# Reshaping a nanobody's interface with a DUF5615 protein

The target was a DUF5615 domain-containing protein from Bacteroidota. Its binding site combined a strand near the C-terminus with neighbouring helices and loops.

Target sequence: MKILLDANLSWRLVGLLADHFEDVKHVDRCGLPVPASDQQVWEWAKSNGFAILTCDEDFYHLVLQKGFPPKVVLLKLGNRRTRSIAQVLVSHAEELREFERDPNLGLLEIVS

The binder was a 119-residue nanobody that started as: QVKLEESGGGLVQAGRSLRLSCAASEHLFSFDVMGWFRQAPGKERESVAVIDNRRGSISYADSVKGRFTISRDNAKKTLYLQMNSLKPEDTAVYYCAALTKGELRYFSWGQGTQVTVSS

Structure prediction before any mutation:
């Protein structure tokens, strides 16, 4: 699973997730403008085969409106430290890979 | 895994009505969001009608307001789309979709049902 982290997530997640996923990138470090628009992030993720990991419901609405790919993982974890966010994601790594492989699923929310 | 199965599509003359049904494998109170989407040939999928229990709202696409009504029957685990005054531009594959509750919430689509509106 290739994961693109949205701007509202810490770039430190890249290092914490790197050993658990095929590729992890952050929107501020992938060649997009800083800041990138939601549309620019969407098109980059689609073209490069990345799922978008975000806390921003705007990408939720984009999946509803445009379909997938790209697939979106929306985090609704509240006020958590970056390491705690990483632990939650790693604990669900197999479910995330199953989600990526399922042709009928395009949106996953992770809630705490 | 939630399973959604659409039915009630078909060929219909403009000005007539159809009711689409979506049978769910779970009770409808298991979903935070339920809705109907459509995809016309050569176009992107668009929302038609959505019930969002988290926001306490029902929304419709501008192109269907006043003609289409979303509803549900919890006892039958069924979501409905009543489509009145159908137009040729309503021709599309219609998809039922729902967002499950829980720690991992999947937004599932059905296989779709074809609606074709002829003049």
């Amino acid at each position: 699973m290739k994961i693109l982290l949205d701007a509202n997530l810490s770039w430190r997640l890249v290092g914490l997730l790197a050993d658990h996923f095929e590729d992890v990138k952050h929107v501020d470090r992938c060649g997009l403008p800083v800041p990138a628009s939601d549309q620019q992030v969407w098109e980059w993720a689609k073209s490069n085969g990345f799922a978008i990991l975000t806390c921003d419901e705007d990408f939720y609405h984009l999946v509803l409106q445009k379909g997938f790919p790209p697939k979106v993982v929306l985090l609704k974890l509240g006020n958590r430290r970056t390491r705690s966010i990483a632990q939650v994601l790693v604990s669900h790594a197999e479910e995330l890979r199953e989600f990526e492989r399922d042709p009928n699923l395009g949106l996953l929310e992770i809630v705490s | 895994q939630v399973k959604l199965e659409e039915s009630g599509g078909g060929l219909v003359q403009a000005g007539r009505s159809l009711r689409l049904s979506c049978a769910a494998s779970e009770h409808l109170f298991s979903f935070d969001v339920m809705g109907w989407f459509r995809q016309a040939p050569g176009k992107e999928r668009e929302s038609v009608a959505v019930i969002d229990n988290r926001r306490g709202s029902i929304s419709y696409a501008d192109s269907v307001k006043g003609r289409f009504t979303i509803s549900r029957d919890n006892a039958k685990k069924t979501l409905y789309l009543q489509m009145n005054s159908l137009k040729p531009e309503d021709t599309a594959v219609y998809y039922c979709a729902a967002l499950t509750k829980g720690e991992l919430r999947y937004f599932s689509w059905g296989q779709g049902t074809q609606v074709t509106v002829s003049s």

All structures here were modeled, so every binding effect should be read as a prediction, not a measurement. Residues are numbered sequentially along each chain, without an antibody numbering scheme. Each candidate was made from, and compared with, the best design so far, called the working design.

## CDR3 and the target's strand

Glu103Asp with Arg105Lys appeared highly detrimental to predicted binding. In the starting binder, these CDR3 residues made backbone hydrogen bonds with target Val111 and Glu109, respectively. Glu103 also hydrogen-bonded to target His92, and Arg105 formed a salt bridge with target Glu109. Both substitutions preserved charge, yet no reliable complex emerged, suggesting that side-chain reach or shape mattered.

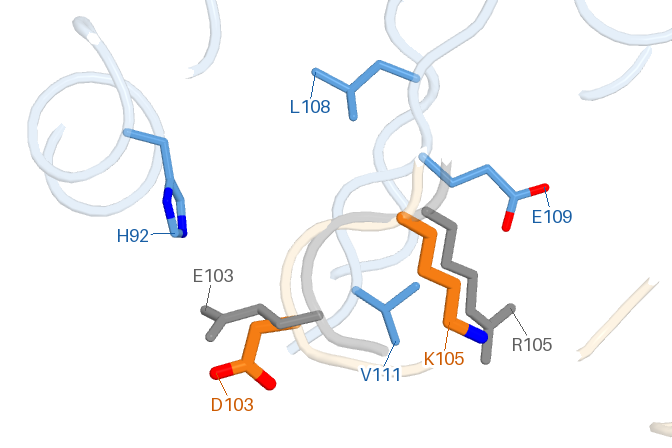
Arg105Lys and Glu103Asp near target His92, Glu109 and Val111, with old side chains gray, new ones orange and target residues blue. These views use one predicted model apiece and draw its polar contacts as dashes; the discussion ignores those that don't recur across predictions.

It seemed that Arg55Glu, Lys101Ser and Phe107Leu, when placed in the starting design, were favorable to modeled binding. In CDR2, Glu55 gained a hydrogen bond to target His61, despite lying near the like-charged target Glu57. In CDR3, the smaller Leu107 gave up contact with target Leu64 but kept its packing and backbone bond with the target's own Leu107. Binder position 101 made no lasting contact either way, while framework Glu44 switched its salt bridge from target Lys66 to Lys46. No substitution could be credited alone, and all three entered the working design.

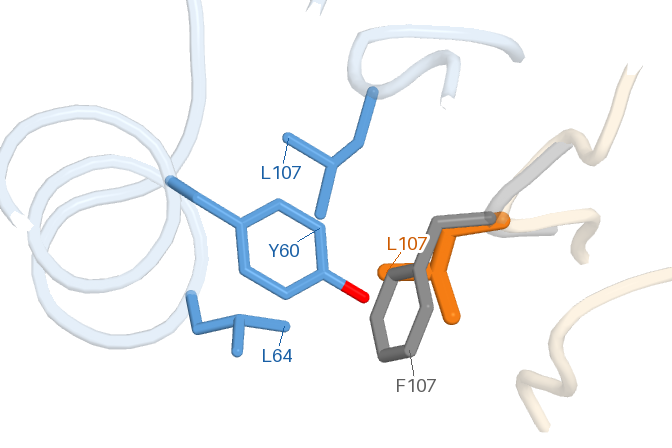
Phe107Leu beside target Tyr60, Leu64 and Leu107.

With Arg105Ala and Tyr106Trp, the binder was predicted to grip the target less well. Ala105 kept the backbone bond to target Glu109 but no longer reached Val111, while Trp106 met the same target residues as tyrosine had: Phe99, Leu105 and Leu108. CDR2 also lost hydrogen bonds to target Tyr60 and His61. The larger ring apparently did not make up for these losses, and the candidate was set aside.

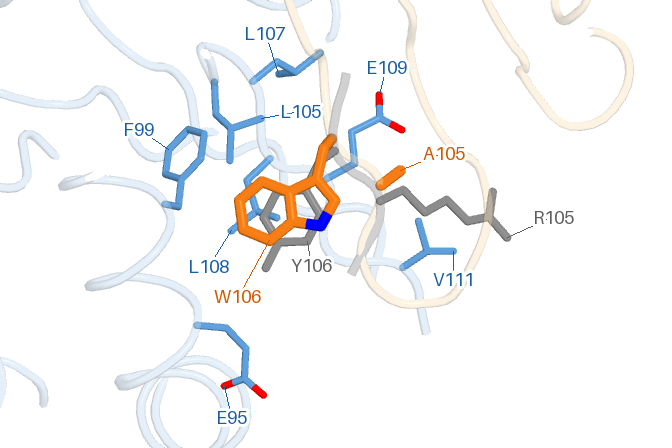
Tyr106Trp and Arg105Ala with target Phe99, Leu105, Leu108, Glu109 and Val111.

When Arg105Pro and Ser108Thr were engineered into the binder, the target was expected to find it a tighter partner. Pro105 lay against target Glu109 and Val111 and retained backbone bonding to Glu109. Proline has no amide hydrogen to donate, but its carbonyl can accept a hydrogen bond, and its ring may have steadied CDR3. Where Ser108 had only brushed target Leu105, Thr108 hydrogen-bonded to the backbone of target Asn104. Both substitutions were carried forward.

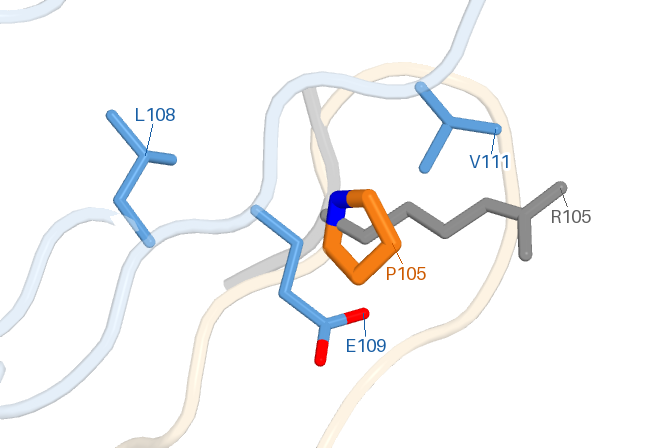
Arg105Pro alongside target Leu108, Glu109 and Val111.

For Glu103Tyr with Thr108Ser, the computed consequence for complex formation was a large loss. Glu103 had paired with the backbone of target Val111, and Thr108 had bonded to target Asn104. The candidate had no dependable bound arrangement. Since serine had been tolerated at 108 earlier, the bulky tyrosine was the likelier cause, though it was not tested alone.

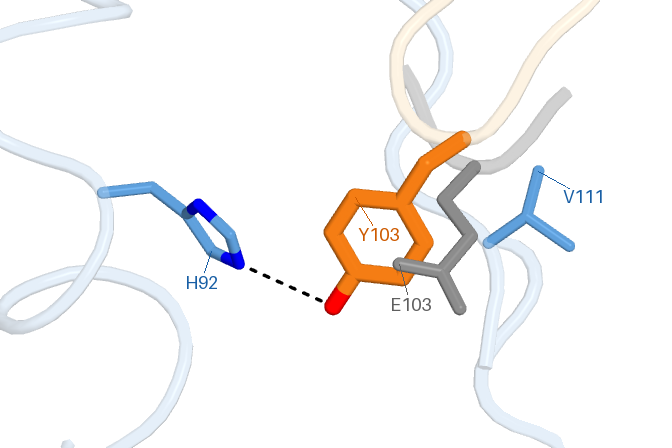
Glu103Tyr near target His92 and Val111.

## CDR1, CDR2 and the helical face

With Asp52Phe and Arg54Gln applied to CDR2, predicted binding was sharply reduced. Arg54 had rested on target Tyr60 and formed a salt bridge with Glu109, while Asp52 had only grazed target Tyr60 and Leu64. The binder could no longer be placed with confidence. Neutral glutamine cannot form that salt bridge, and phenylalanine may have been too large for its space.

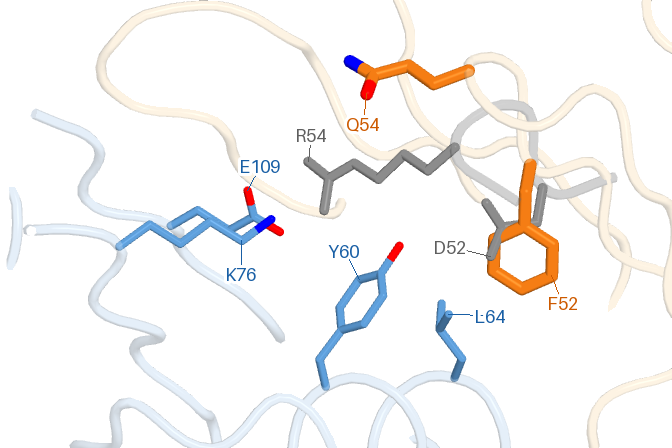
Arg54Gln and Asp52Phe with target Tyr60, Leu64, Lys76 and Glu109.

Val33Asp with Arg54Gln appeared very damaging to modeled binding, and left the binder's position uncertain. Besides removing the same salt bridge, this candidate put a charge where CDR1 Val33 had packed against target Leu64. Burying a carboxylate against a hydrocarbon side chain is usually costly, so either substitution could have been responsible.

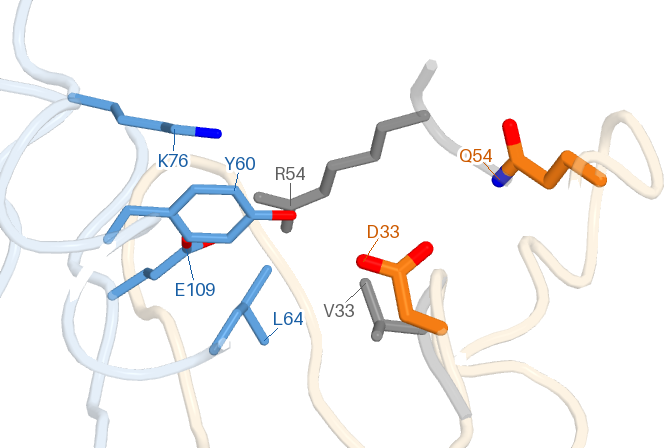
Val33Asp and Arg54Gln, laid onto the earlier design's pose, near target Tyr60, Leu64, Lys76 and Glu109.

## The strand and its adjoining helix

It seemed that Pro105Glu and Leu107Val, placed in the working design, were strongly unfavorable to predicted binding. Binder Leu107 had paired with the backbone of target Gly106 and Leu107, and Pro105 had lain against target Glu109 and Val111. No convincing complex formed in the model. The new glutamate may have repelled target Glu109, while the shorter valine may have packed less fully.

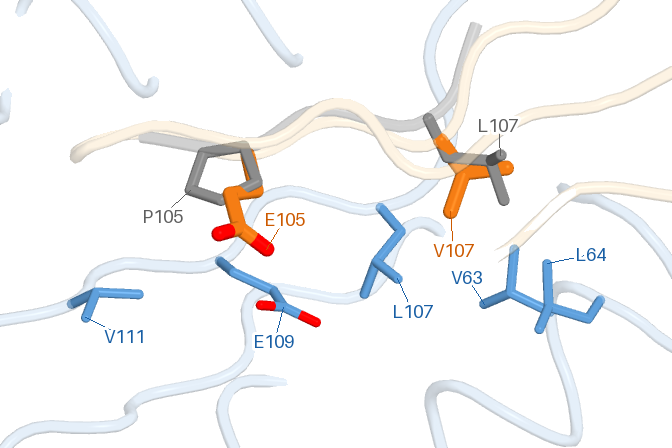
Leu107Val and Pro105Glu among target Val63, Leu64, Leu107, Glu109 and Val111.

With Leu99Ile, Pro105Thr and Leu107Thr, the binder's computed grip was far worse. Its Leu99 had made only glancing contact with target Tyr60 and Leu107, whereas the other two positions had held the target's strand. All three new side chains branch at the beta carbon, which might have altered the shape of CDR3, but there was no trustworthy bound structure to confirm this.

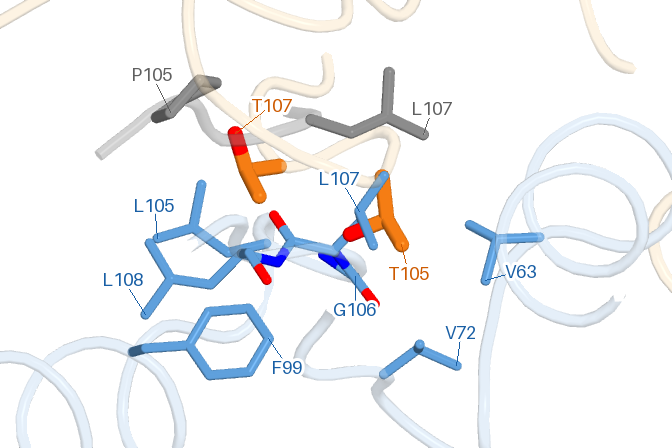
Pro105Thr and Leu107Thr, overlaid on the earlier design's pose, with target Val63, Gly106, Leu107 and Leu108.

Once Glu55Ser and Glu103Val were built in, the target was predicted to find the binder a much looser partner. In the working design, Glu55 only skimmed target His61, and Glu103 held target Val111 through backbone atoms that valine also has. These contacts did not explain why the candidate lacked a clear binding mode.

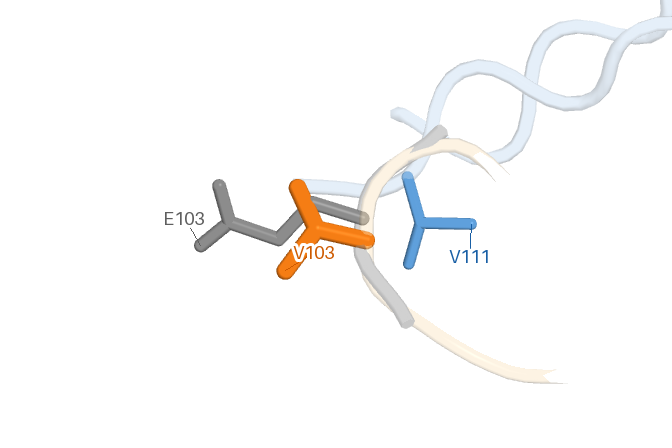
Glu103Val next to target Val111.

For Val50Trp with Arg54Tyr, the modeled effect on complex formation was a steep loss, with no well-defined placement. Val50 had lightly touched target Leu64, and tryptophan may have crowded that spot. Tyrosine at 54 could in principle pack against target Tyr60, but could not replace arginine's charge pairing with target Glu109.

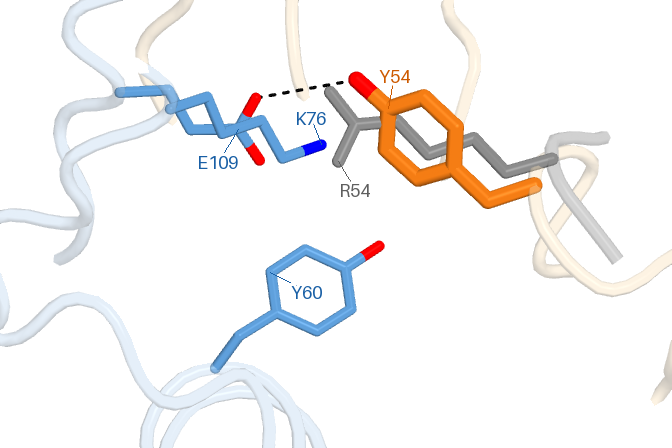
Arg54Tyr with target Tyr60, Lys76 and Glu109.

With Pro105Phe and Leu107Phe applied, binding was expected to be greatly reduced. Aromatic rings replaced the side chains lying on target Glu109, Val111 and Leu107, and the resulting complex was unreliable. Phenylalanine at binder position 107 had been workable in the starting design, so the size of the loss may have reflected Phe105 or the combination.

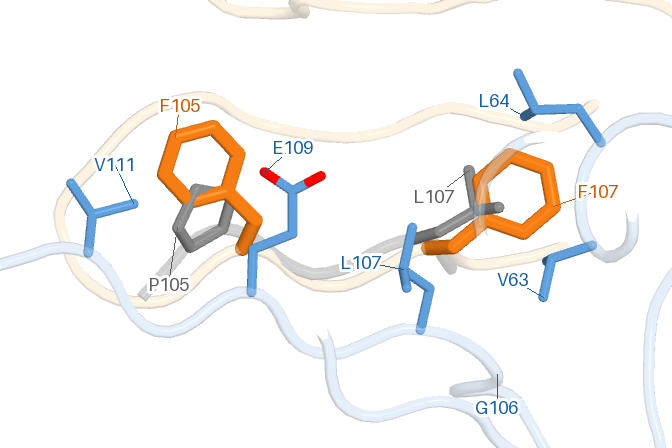
Leu107Phe and Pro105Phe near target Val63, Leu64, Leu107, Glu109 and Val111.

Glu103Asp with Tyr106His appeared severely detrimental to computed binding. Asp103 lost the backbone bond to target Val111, keeping only faint contact with it and with Glu109. His106 touched target Leu105, as tyrosine had, and also reached Leu108. Weaker strand pairing was one plausible cause, and a smaller, more polar ring on a hydrophobic surface was another.

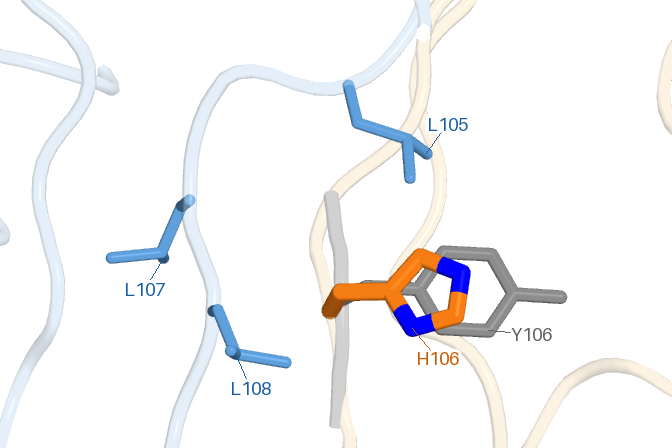
Tyr106His beside target Leu105, Leu107 and Leu108.

It seemed that Leu107Arg and Thr108Ala, introduced into the working design, were highly unfavorable to predicted binding. Arginine brought a charge to where leucine had packed against target Leu107, and alanine lacked the hydroxyl that had presumably bonded to target Asn104. Either could account for the absence of a credible bound structure.

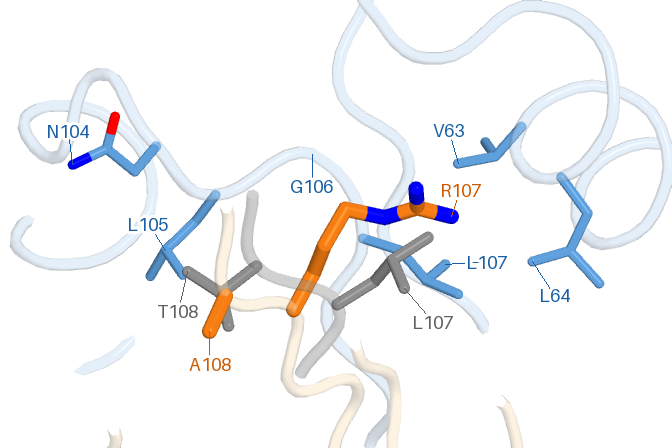
Leu107Arg and Thr108Ala, laid onto the earlier design's pose, with target Val63, Leu64, Asn104 and Leu107.

With Arg54Tyr, Glu103Asp and Pro105Ala, the binder was modeled to grip far more weakly, and its orientation was unresolved. The candidate gave up the salt bridge to target Glu109, shortened the residue paired with target Val111 and removed the proline ring that had touched both. These effects could not be separated, and the working design stayed unchanged.

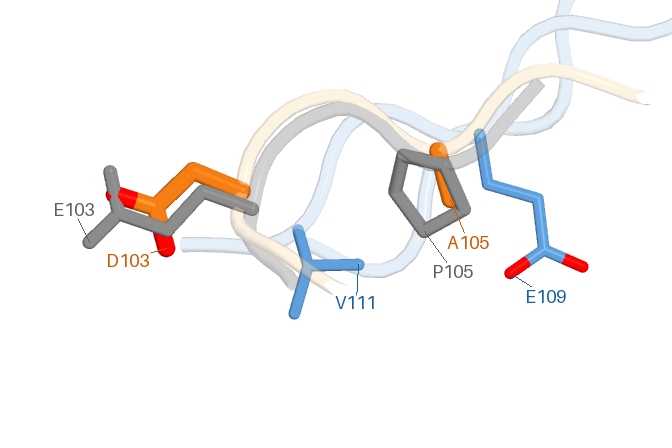
Pro105Ala and Glu103Asp alongside target Glu109 and Val111.

## The surface around target His92 and Phe99

When Leu104Phe and Pro105Trp were engineered in, the target was expected to find the binder a tighter partner. Leu104 had contacted target His92 and Ile110, and Phe104 extended that packing to Glu95 and Leu108. Trp105 kept the backbone bond to target Glu109 without proline's packing, and binder Tyr106 regained target Phe99.

There were costs, as binder Glu103 and Thr108 lost their hydrogen bonds to target Val111 and Asn104, and Glu103 sat close to the like-charged target Glu95. Broader hydrophobic contact plausibly outweighed these, although neither substitution was tested alone. Both joined the working design.

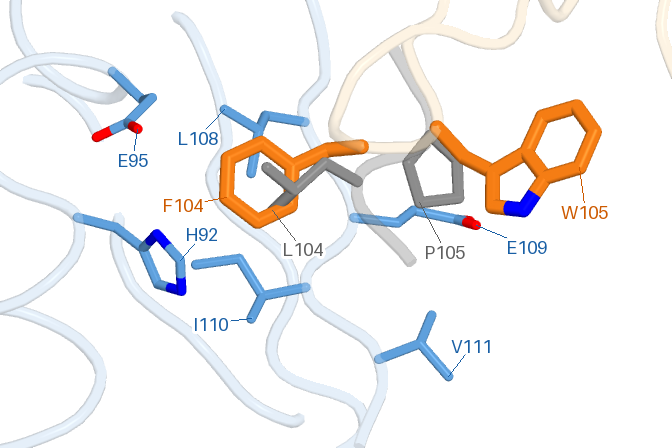
Leu104Phe and Pro105Trp among target His92, Glu95, Leu108, Glu109, Ile110 and Val111.

For Asp52Arg with Phe104Thr, the predicted consequence for complex formation was a heavy loss. Asp52 had by then formed a hydrogen bond to target Tyr60, and arginine reversed its charge while adding bulk. Small, polar threonine probably could not cover the surface that Phe104 had occupied. The candidate found no convincing position on the target.

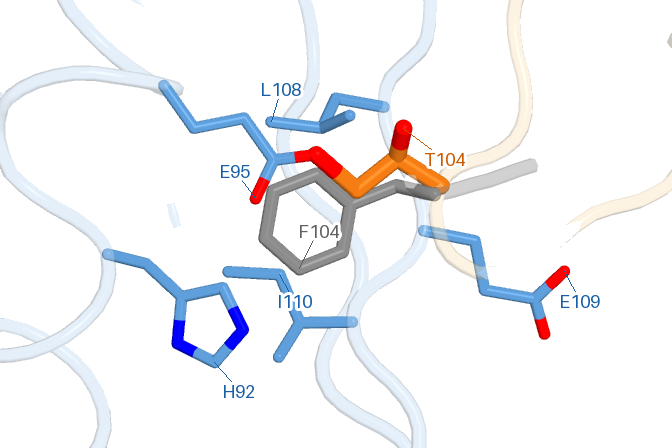
Phe104Thr near target His92, Glu95, Leu108 and Ile110.

With Glu103Ser and Tyr106Glu applied, modeled binding was greatly reduced, and no reliable complex remained. Serine removed a negative charge near target Glu95, but glutamate introduced one where Tyr106 had nestled against target Phe99, Leu105 and Leu108. That nonpolar patch was probably a poor setting for a carboxylate, and the candidate was not kept.

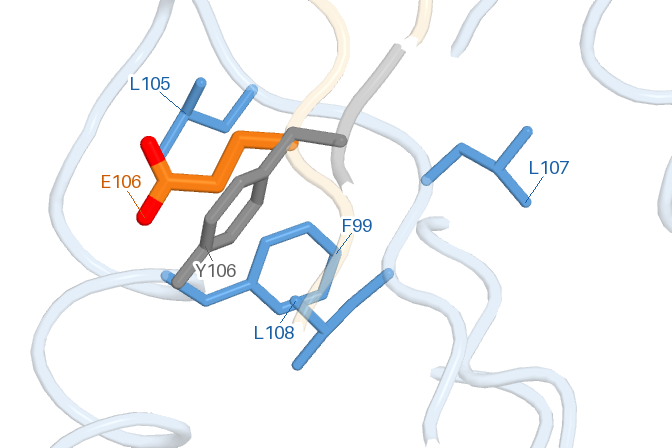
Tyr106Glu with target Phe99, Leu105, Leu107 and Leu108.

## The whole interface

The best design carried Arg55Glu, Lys101Ser, Leu104Phe, Arg105Trp, Phe107Leu and Ser108Thr, and was predicted to bind far better than the starting nanobody.

Final sequence: QVKLEESGGGLVQAGRSLRLSCAASEHLFSFDVMGWFRQAPGKERESVAVIDNREGSISYADSVKGRFTISRDNAKKTLYLQMNSLKPEDTAVYYCAALTSGEFWYLTWGQGTQVTVSS

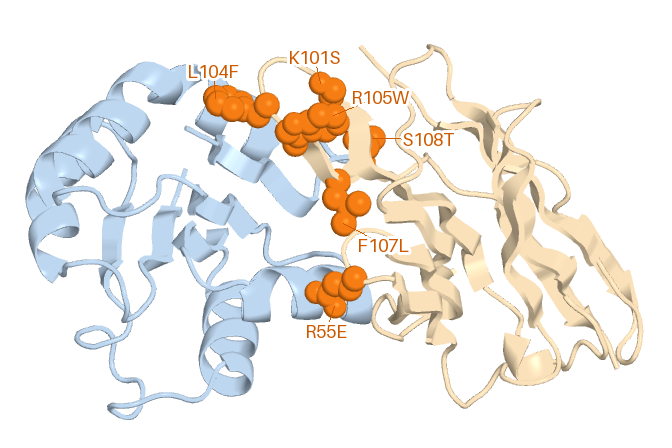
The final complex, with the target pale blue, the binder pale orange and side chains that differ from the start shown as orange spheres.

The predictions favored a CDR3 that paired its backbone with the target's strand through binder positions 105 and 107, while Phe104 and Tyr106 covered the largely hydrophobic surface alongside. Leucine suited binder position 107, with threonine beside it at 108. Position 105 followed no simple rule, since proline and tryptophan both appeared in gains and phenylalanine in a loss.

Elsewhere, the favored binder kept a positive Arg54 for target Glu109, hydrogen-bonding Asp52 and Glu55 for target Tyr60 and His61, and a nonpolar Val33 for target Leu64. The framework contributed too, with Phe37 and Trp109 packing around target Val63, Leu64, Gly67 and Phe68.

The predictions disfavored candidates that put charges at binder positions 33, 106 or 107, placed a small polar residue at 104, or added bulk at 50 or 52. Every candidate that replaced Arg54 or Glu103 also fared far worse, even with aspartate at 103. Because substitutions always came in groups, these preferences apply most firmly to the combinations tried.